Researcher: The target is a DUF3846 domain-containing protein from Actinomycetes.

Target sequence: MSNLFRAVTIDVDGNAEAVQWDTTTGTLTHLQQAVGGLVDLVALHEHVTMWVNDEGIVKGMPMNIVATSIARGFGFTHQPYFGTAVFTGGGDEEGETLGLSEQHVEALMNLARLAQLQLA

Starting binder: PSLEEVSDLFLKQVLEKKKKIGPATPEEIEKAREAAGIEPEDISEEEIPVYEASDEELEKFKEMAKGKIMKVGPIDENSLLIVTSDGEAVVIRR

Predicted starting complex, target first:
């Protein structure tokens, strides 16, 4: 049985997508593919982590207004974020990244919609 | 803050931009509750405000009904009841 790993991606145009990855061989490759390079993390909440490209500013990636708005909602108000953002669960006891619960996927999809309405 | 708290905050921020056009009637609220299976105890406030929205905004709120954090009940083709996780309620009307 492959390991079912839930995540939400939000691109720079504000398109949110619920995804499921096969992480049998690890999570990092999927994260790197989604953000288009090496990753940096922002621990938004105990059960919600946001991942972005760690060179997004240097590479001139566009600001991700929706992801930045979501991060601000969790109190991360001091900086914008750039490029595609990926949302996962928190870490387990060994520091491995967990997928999102189904409830948290639905919540994040709704937050993206509210952020778009808020910004419109 | 929890996901629920952030969601409620964003909803309030969206509504701050909207024109408030009065309180909802009890008949409208009962209709929406019954249509969506929303229990009376899910709503903790006495008076439910109505906000004006565009067609596009109404459609986005309908899509959010799939989330467990907010409950959404149709009143008619032009209006929705939205109930937050903490029992606050609003009506959105085009």
């Amino acid at each position: 049985m492959s390991n079912l790993f839930r995540a939400v991606t939000i691109d720079v145009d504000g398109n949110a997508e619920a995804v499921q990855w096969d992480t049998t061989t690890g999570t990092l490759t999927h994260l790197q593919q989604a953000v288009g390079g090496l990753v940096d993390l922002v621990a938004l909440h105990e059960h919600v982590t946001m991942w972005v490209n760690d060179e997004g500013i240097v590479k001139g990636m566009p600001m991700n207004i929706v992801a930045t708005s979501i991060a601000r909602g969790f109190g991360f108000t001091h900086q914008p974020y750039f490029g595609t953002a990926v949302f996962t669960g928190g870490g387990d006891e060994e520091g491995e990244t967990l997928g999102l619960s189904e409830q948290h996927v639905e919540a994040l999809m709704n937050l993206a919609r509210l952020a778009q309405l808020q910004l419109a | 803050p929890s996901l629920e708290e952030v969601s409620d905050l964003f909803l309030k921020q969206v509504l701050e931009k909207k024109k408030k056009i009065g309180p909802a009637t009890p008949e409208e609220i009962e209709k929406a509750r019954e249509a969506a299976g929303i229990e009376p105890e899910d709503i903790s406030e006495e008076e439910i405000p109505v906000y004006e929205a565009s067609d596009e905004e109404l459609e986005k709120f309908k899509e959010m009904a799939k989330g467990k954090i907010m409950k959404v009940g149709p009143i008619d083709e032009n209006s929705l009841l939205i109930v937050t996780s903490d029992g606050e309620a609003v009506v959105i009307r085009r």

All structures and binding outcomes here are computer predictions, not measurements.

Researcher: What does Ile69Asn, in a binder loop, do in the first round?

Modeller: The variant is about as likely to bind, by the model, so the parent sequence stays. Like isoleucine, asparagine rests against the target's Ala107. It adds a hydrogen bond to the backbone of target Gln103, and binder Lys68 gains a backbone hydrogen bond to target Glu106, but neither brings a clear benefit.

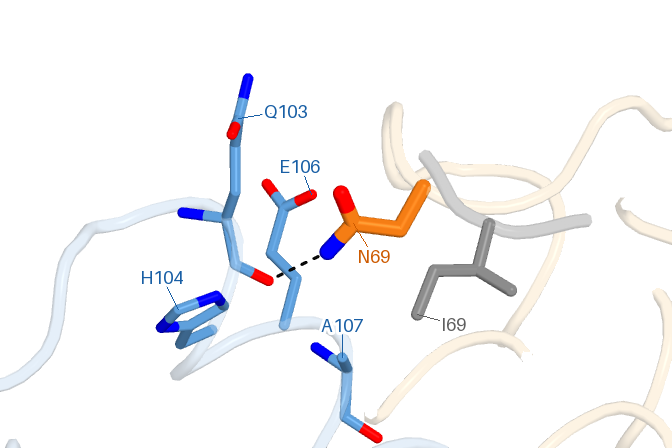
Ile69Asn is shown with target Gln103, Glu106 and Ala107, the old side chain in gray, the new in orange and target residues in blue. Throughout, dashed lines are the polar contacts of just the one model drawn; a bond that most other predictions lack is treated as absent in the text.

Researcher: What about Phe10Leu, in the binder's first helix?

Modeller: This design is more likely to bind, by the model, and becomes the parent sequence. Phenylalanine touches the target's Ser69, Ile70, Gly73, Leu111, Leu114 and Ala115, whereas leucine keeps only Leu111 and Leu114. Binder Leu3 gains target His45 and loses Leu108, and binder Glu63 loses its salt bridge to target Arg113. With contacts mostly lost, the gain may reflect a smaller hydrophobic side chain letting the helix sit more comfortably.

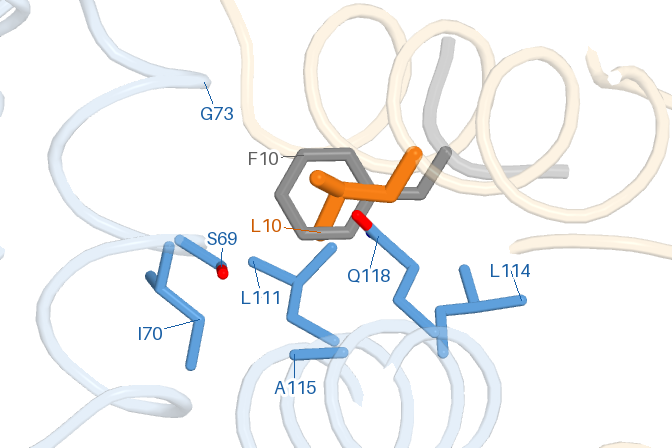
Phe10Leu is shown with target Ser69, Ile70, Gly73, Leu111, Leu114 and Ala115.

Researcher: And Glu57Ile, in the binder's third helix?

Modeller: The model makes it far less likely to bind, and it is dropped. Glutamate lies against the target's Leu117, which isoleucine only grazes, and binder Met64 loses its backbone hydrogen bond to target Asn110. A hydrophobic residue might seem a natural partner for leucine, but glutamate's unbranched stem probably reaches it better.

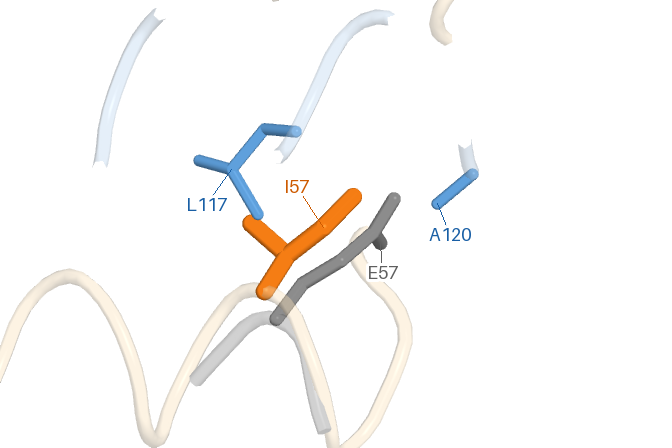
Glu57Ile is shown with target Leu117 and Ala120.

Researcher: How do Val6Ile and Ser7Met fare together in the first helix?

Modeller: The pair is far less likely to bind, by the model, and is discarded. Ile6 keeps valine's contacts with the target's Gly73, Phe74 and Leu111. Met7 presses against target Asn110, Leu111 and Leu114, where serine makes little contact. Meanwhile, binder Leu3 loses target His45 and Val48. The added bulk may displace the helix, though neither change can be blamed alone.

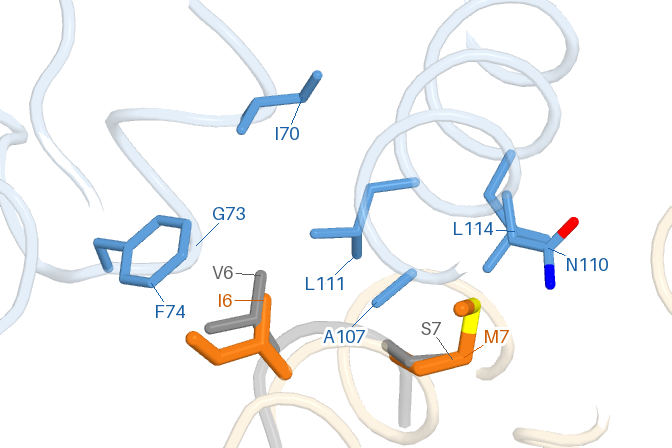
Val6Ile and Ser7Met are shown with target Gly73, Phe74, Asn110, Leu111 and Leu114.

Researcher: Further along that helix, what does Gln13Ser do?

Modeller: The predicted chance of binding is about the same, so the parent sequence stands. Serine preserves glutamine's hydrogen bond to the target's Gln118 and also rests against it. Either polar side chain appears able to serve this partner.

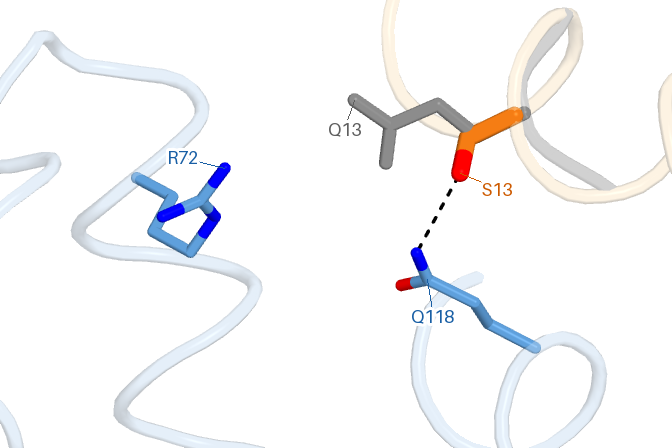
Gln13Ser is shown with target Arg72 and Gln118.

Researcher: What happens with Glu4Asn and Lys60Glu?

Modeller: By the model, binding is about as likely as before, and neither change is kept. Binder position 4 has no lasting target contact with either residue. In the third helix, Lys60 hydrogen-bonds to the target's Gln116, while Glu60 instead forms a salt bridge with Arg113. Both lie against target Leu117, so one polar interaction may simply replace another.

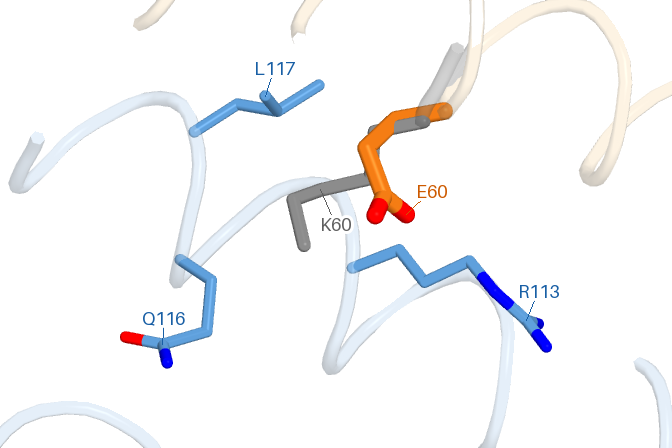
Lys60Glu is shown with target Arg113, Gln116 and Leu117.

Researcher: Returning to binder position 10, how does Leu10Ser do?

Modeller: It is less likely to bind, by the model, so leucine stays. Serine still touches the target's Leu114 but no longer reaches Leu111. A small polar side chain probably leaves this hydrophobic patch poorly covered.

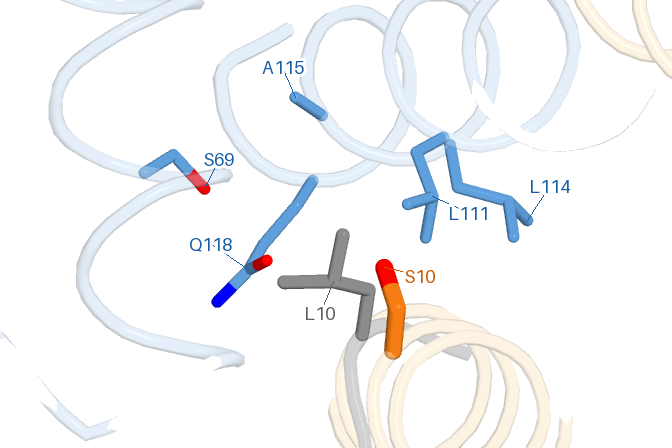
Leu10Ser is shown with target Leu111, Leu114 and Ala115.

Researcher: What about Lys60Tyr?

Modeller: The model rates this variant less likely to bind, and it is set aside. Tyrosine lies against the target's Arg113 and Leu117 but gives up lysine's hydrogen bond to Gln116, and binder Met64 loses contact with target Arg113. Lysine and glutamate each make a polar interaction here, which the ring's packing apparently cannot replace.

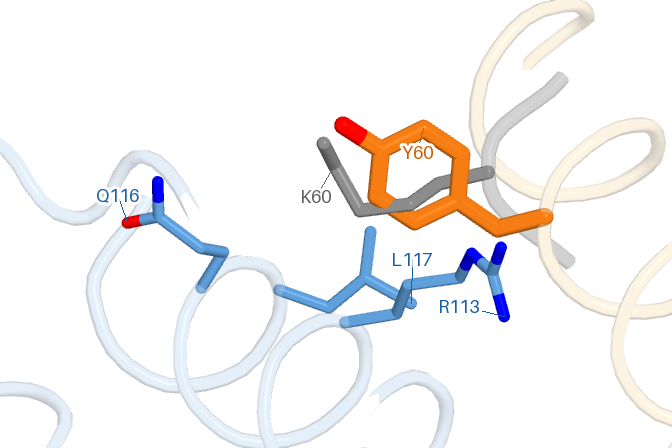
Lys60Tyr is shown with target Arg113, Gln116 and Leu117.

Researcher: How does a round with Pro1Met and Ile69Leu turn out?

Modeller: It is roughly as likely to bind, by the model, and the parent sequence is retained. At the binder's tip, proline sits against the target's Phe74, whereas methionine only brushes His45, Gly73 and Phe74. Binder Leu69 keeps target Ala107 and trades Asn110 for Leu111, while binder Leu3 loses target His104 and Ala107. The changes could be individually neutral or could offset each other.

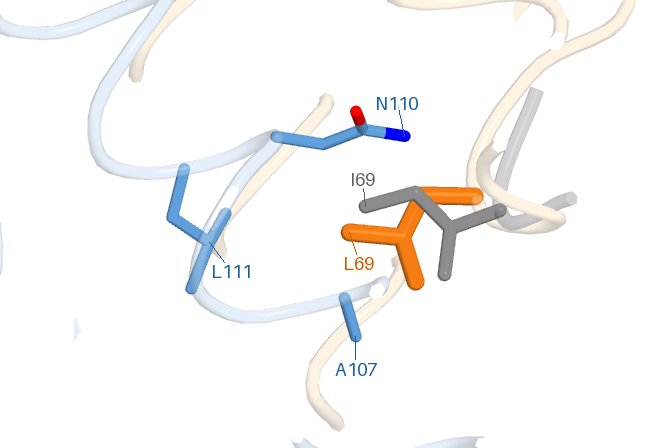
Ile69Leu is shown with target Ala107, Asn110 and Leu111.

Researcher: And Pro1Ser alone?

Modeller: Binding becomes less likely, by the model, so proline stays. Serine only skims the target's His45, Gly73 and Phe74, and binder Leu3 loses target His45. Proline's rigid, nonpolar ring seems better suited to resting on the aromatic face of Phe74.

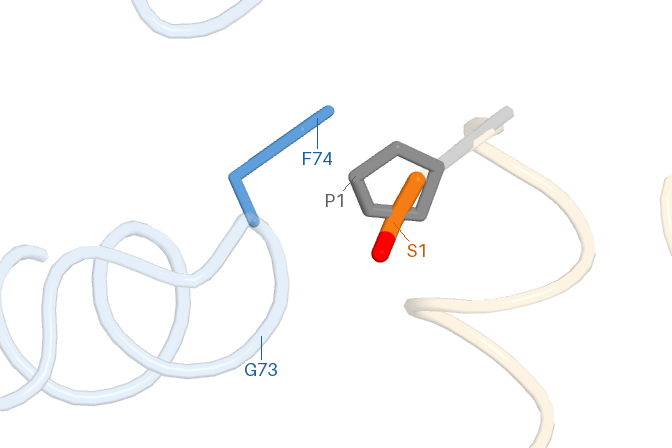
Pro1Ser is shown with target Gly73 and Phe74.

Researcher: What does Leu10Gln do?

Modeller: The result is far less likely to bind, by the model, and is not kept. Glutamine hydrogen-bonds to the backbone of the target's Ser69 and still touches Leu114, but loses Leu111. Binder Met64 also loses target Arg113. Placing an amide among hydrophobic residues probably costs more in lost water contacts than the new bond repays.

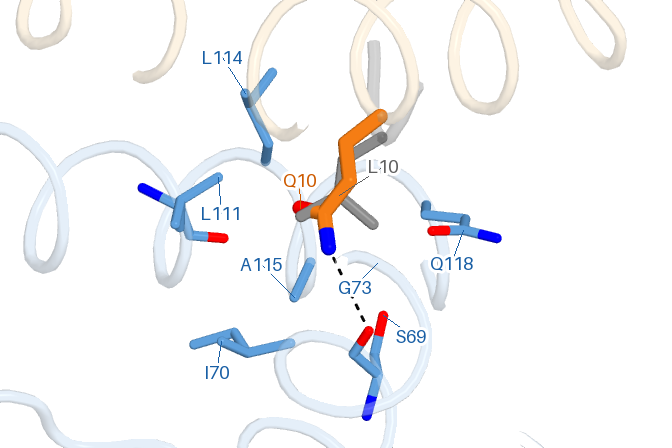
Leu10Gln is shown with target Ser69, Leu111 and Leu114.

Researcher: What about Ile69Asn again, now that the parent sequence carries Leu10?

Modeller: This time the variant is more likely to bind, by the model, and becomes the parent sequence. Isoleucine here rests against the target's Ala107 and Asn110. Asparagine keeps the Ala107 contact and hydrogen-bonds to both that residue's backbone and Asn110. With Phe10 in the binder, it bonded to target Gln103 instead, so Leu10 may position the loop where the amide finds better partners.

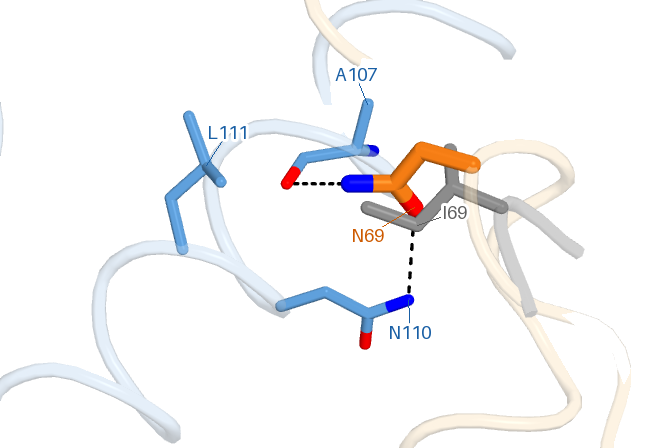
Ile69Asn is shown with target Ala107, Asn110 and Leu111.

Researcher: How does Pro1Met do by itself?

Modeller: By the model, it is far less likely to bind, and it is dropped. Methionine makes a backbone hydrogen bond to the target's His45 but loses proline's contact with Phe74. Binder Leu3 loses target His45 and Val48, and binder Gln13 loses its hydrogen bond to target Gln118. The helix may shift, although the neutral result alongside Ile69Leu suggests that the cost depends on the rest of the binder.

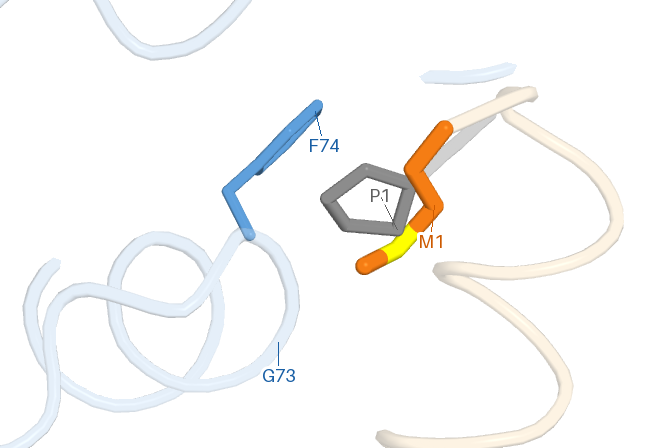
Pro1Met is shown with target Gly73 and Phe74.

Researcher: And Ser7Trp?

Modeller: That design is less likely to bind, by the model, so serine stays. Tryptophan fills in against the target's Asn110, Leu111 and Leu114, much as methionine does. However, binder Met64 loses its backbone hydrogen bond to target Asn110, and binder Asn69 loses its bond to target Ala107. A large residue here seems to disturb its neighbours' interactions.

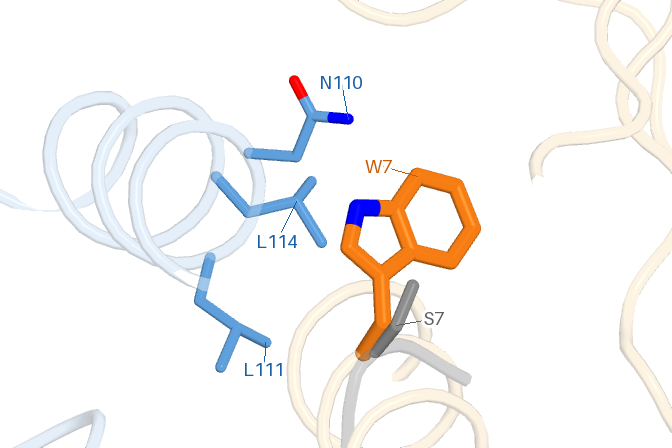
Ser7Trp is shown with target Asn110, Leu111 and Leu114.

Researcher: What comes of Leu11Trp with Val14Phe, both in the first helix?

Modeller: The model finds the combination far less likely to bind, and the parent sequence holds. Leu11 rests against the target's Leu114, which tryptophan hardly reaches. Val14 touches target Leu114, Leu117 and Gln118, while phenylalanine keeps only Leu117. Hydrogen bonds also rearrange, with binder Lys17 and Lys60 gaining them and Gln13 and Met64 losing them. The rings may be too bulky, but their effects cannot be separated.

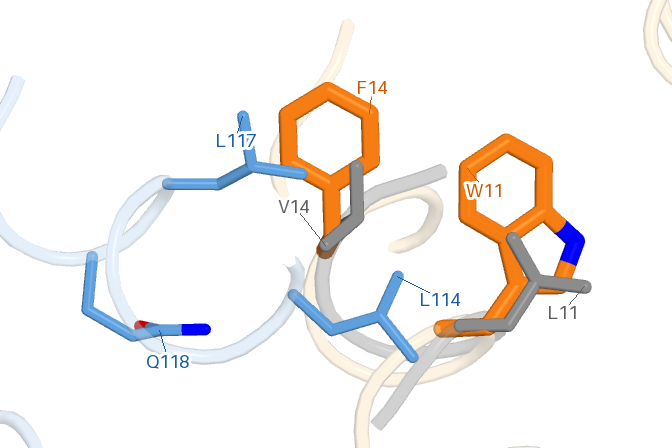
Leu11Trp and Val14Phe are shown with target Leu114, Leu117 and Gln118.

Researcher: How about Met64Thr, in the third helix?

Modeller: It is far less likely to bind, by the model, and methionine is retained. Methionine spans the target's Asn110, Arg113 and Leu114 and makes a backbone hydrogen bond to Asn110. Threonine keeps only Leu114, and binder Asn69 also loses its bond to target Asn110. A short, branched side chain probably cannot cover this stretch of target helix.

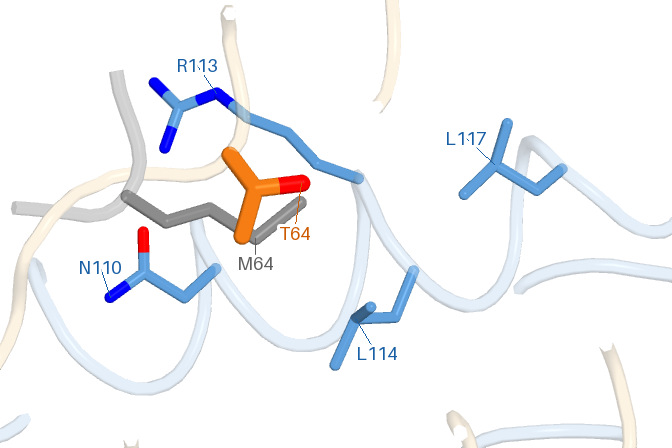
Met64Thr is shown with target Asn110, Arg113 and Leu114.

Researcher: What do Leu3Asn and Val14Gln do together?

Modeller: They leave the design far less likely to bind, by the model, and are discarded. In the parent sequence, Leu3 nestles among the target's His45, Val48, Phe74, His104 and Ala107, while Val14 meets Leu114, Leu117 and Gln118. The variant has no reliable predicted placement, so its contacts are unknown. Polar residues may remove hydrophobic anchors from both ends of the helix, though either change could dominate.

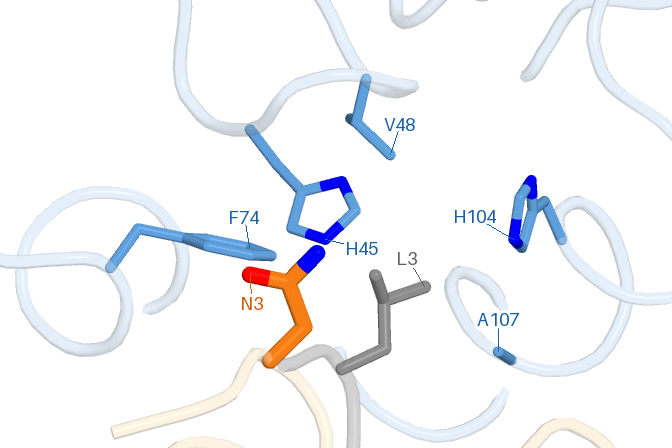
Leu3Asn is shown with target His45, Val48, Phe74, His104 and Ala107, with the variant overlaid on the earlier design's pose.

Researcher: And Leu9Thr, also in the first helix?

Modeller: Binding is far less likely, by the model, so leucine stays. Both residues touch the target's Gly73, and that contact does not explain the drop. Elsewhere, binder Leu3 loses target His45 and Val48, and binder Gln13 loses its hydrogen bond to target Gln118. Threonine favors helices less than leucine does, so it may unsettle this one.

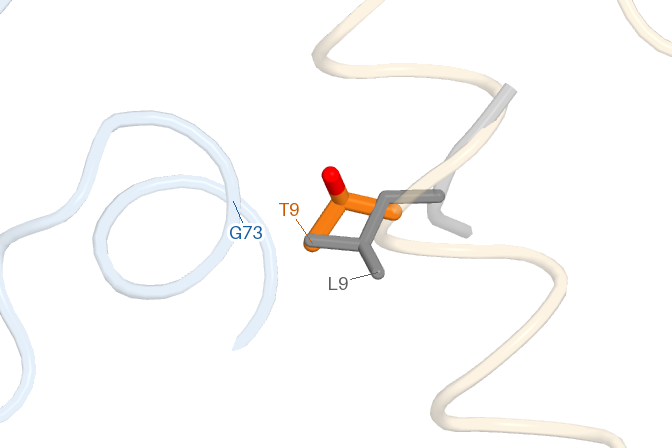
Leu9Thr is shown with target Gly73.

Researcher: What about Val14Ile with Pro23Glu?

Modeller: This pair is more likely to bind, by the model, and is carried forward. Isoleucine keeps valine's contacts with the target's Leu114, Leu117 and Gln118. Binder position 23, in a strand, has no lasting target contact before or after. Binder Phe61 and Met70 gain contact with target Leu114 as binder Leu11 loses it. The slightly larger isoleucine may improve the packing, but Glu23 could contribute through the binder's fold.

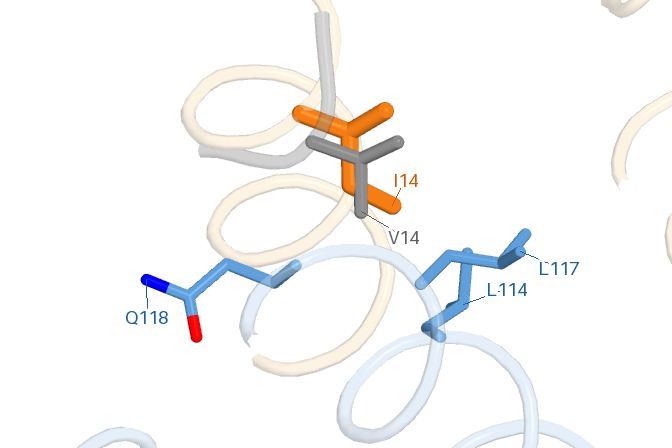
Val14Ile is shown with target Leu114, Leu117 and Gln118.

Researcher: Which design is best overall?

Modeller: The one carrying Phe10Leu, Val14Ile, Pro23Glu and Ile69Asn. By the model, it is far more likely to bind than the starting binder, and its interface is predicted with confidence.

Final binder: PSLEEVSDLLLKQILEKKKKIGEATPEEIEKAREAAGIEPEDISEEEIPVYEASDEELEKFKEMAKGKNMKVGPIDENSLLIVTSDGEAVVIRR

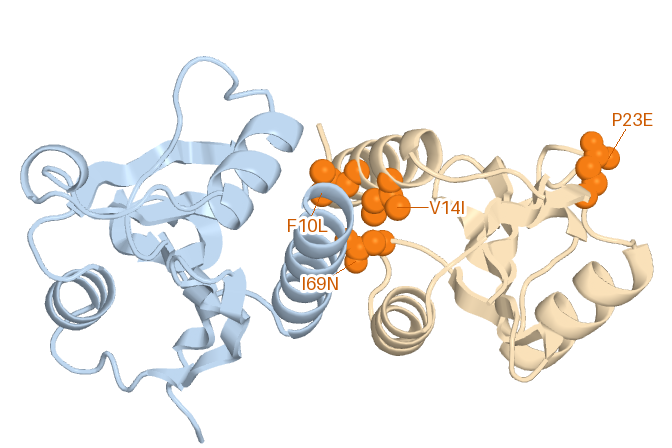
The whole final complex is shown with the target in pale blue, the binder in pale orange and side chains that differ from the start as orange spheres.

Researcher: So what does this target want from a binder?

Modeller: The predictions favor closely fitting hydrophobic side chains along the binder's first helix. Pro1, Leu3 and Val6 gather around the target's Phe74, while Leu10 and Ile14 meet its Leu114. At binder position 10, leucine does better than either an aromatic ring or the polar residues tried. Leucine is also preferred at position 9, and a small residue at 7.

In the binder's third helix, they favor long side chains: Met64 across the target's Asn110, Arg113 and Leu114, and Glu57 and a charged residue at 60 against target Leu117. Polar partners suit the edges, with glutamine or serine at binder position 13 facing target Gln118 and, once Leu10 is present, Asn69 bonding to target Ala107 and Asn110.

The predictions argue against polar replacements for the hydrophobic anchors, short branched residues at binder positions 9, 57 and 64, and bulky rings at 7, 60 or at 11 and 14 together. An added contact offers little when it disrupts those already holding the interface.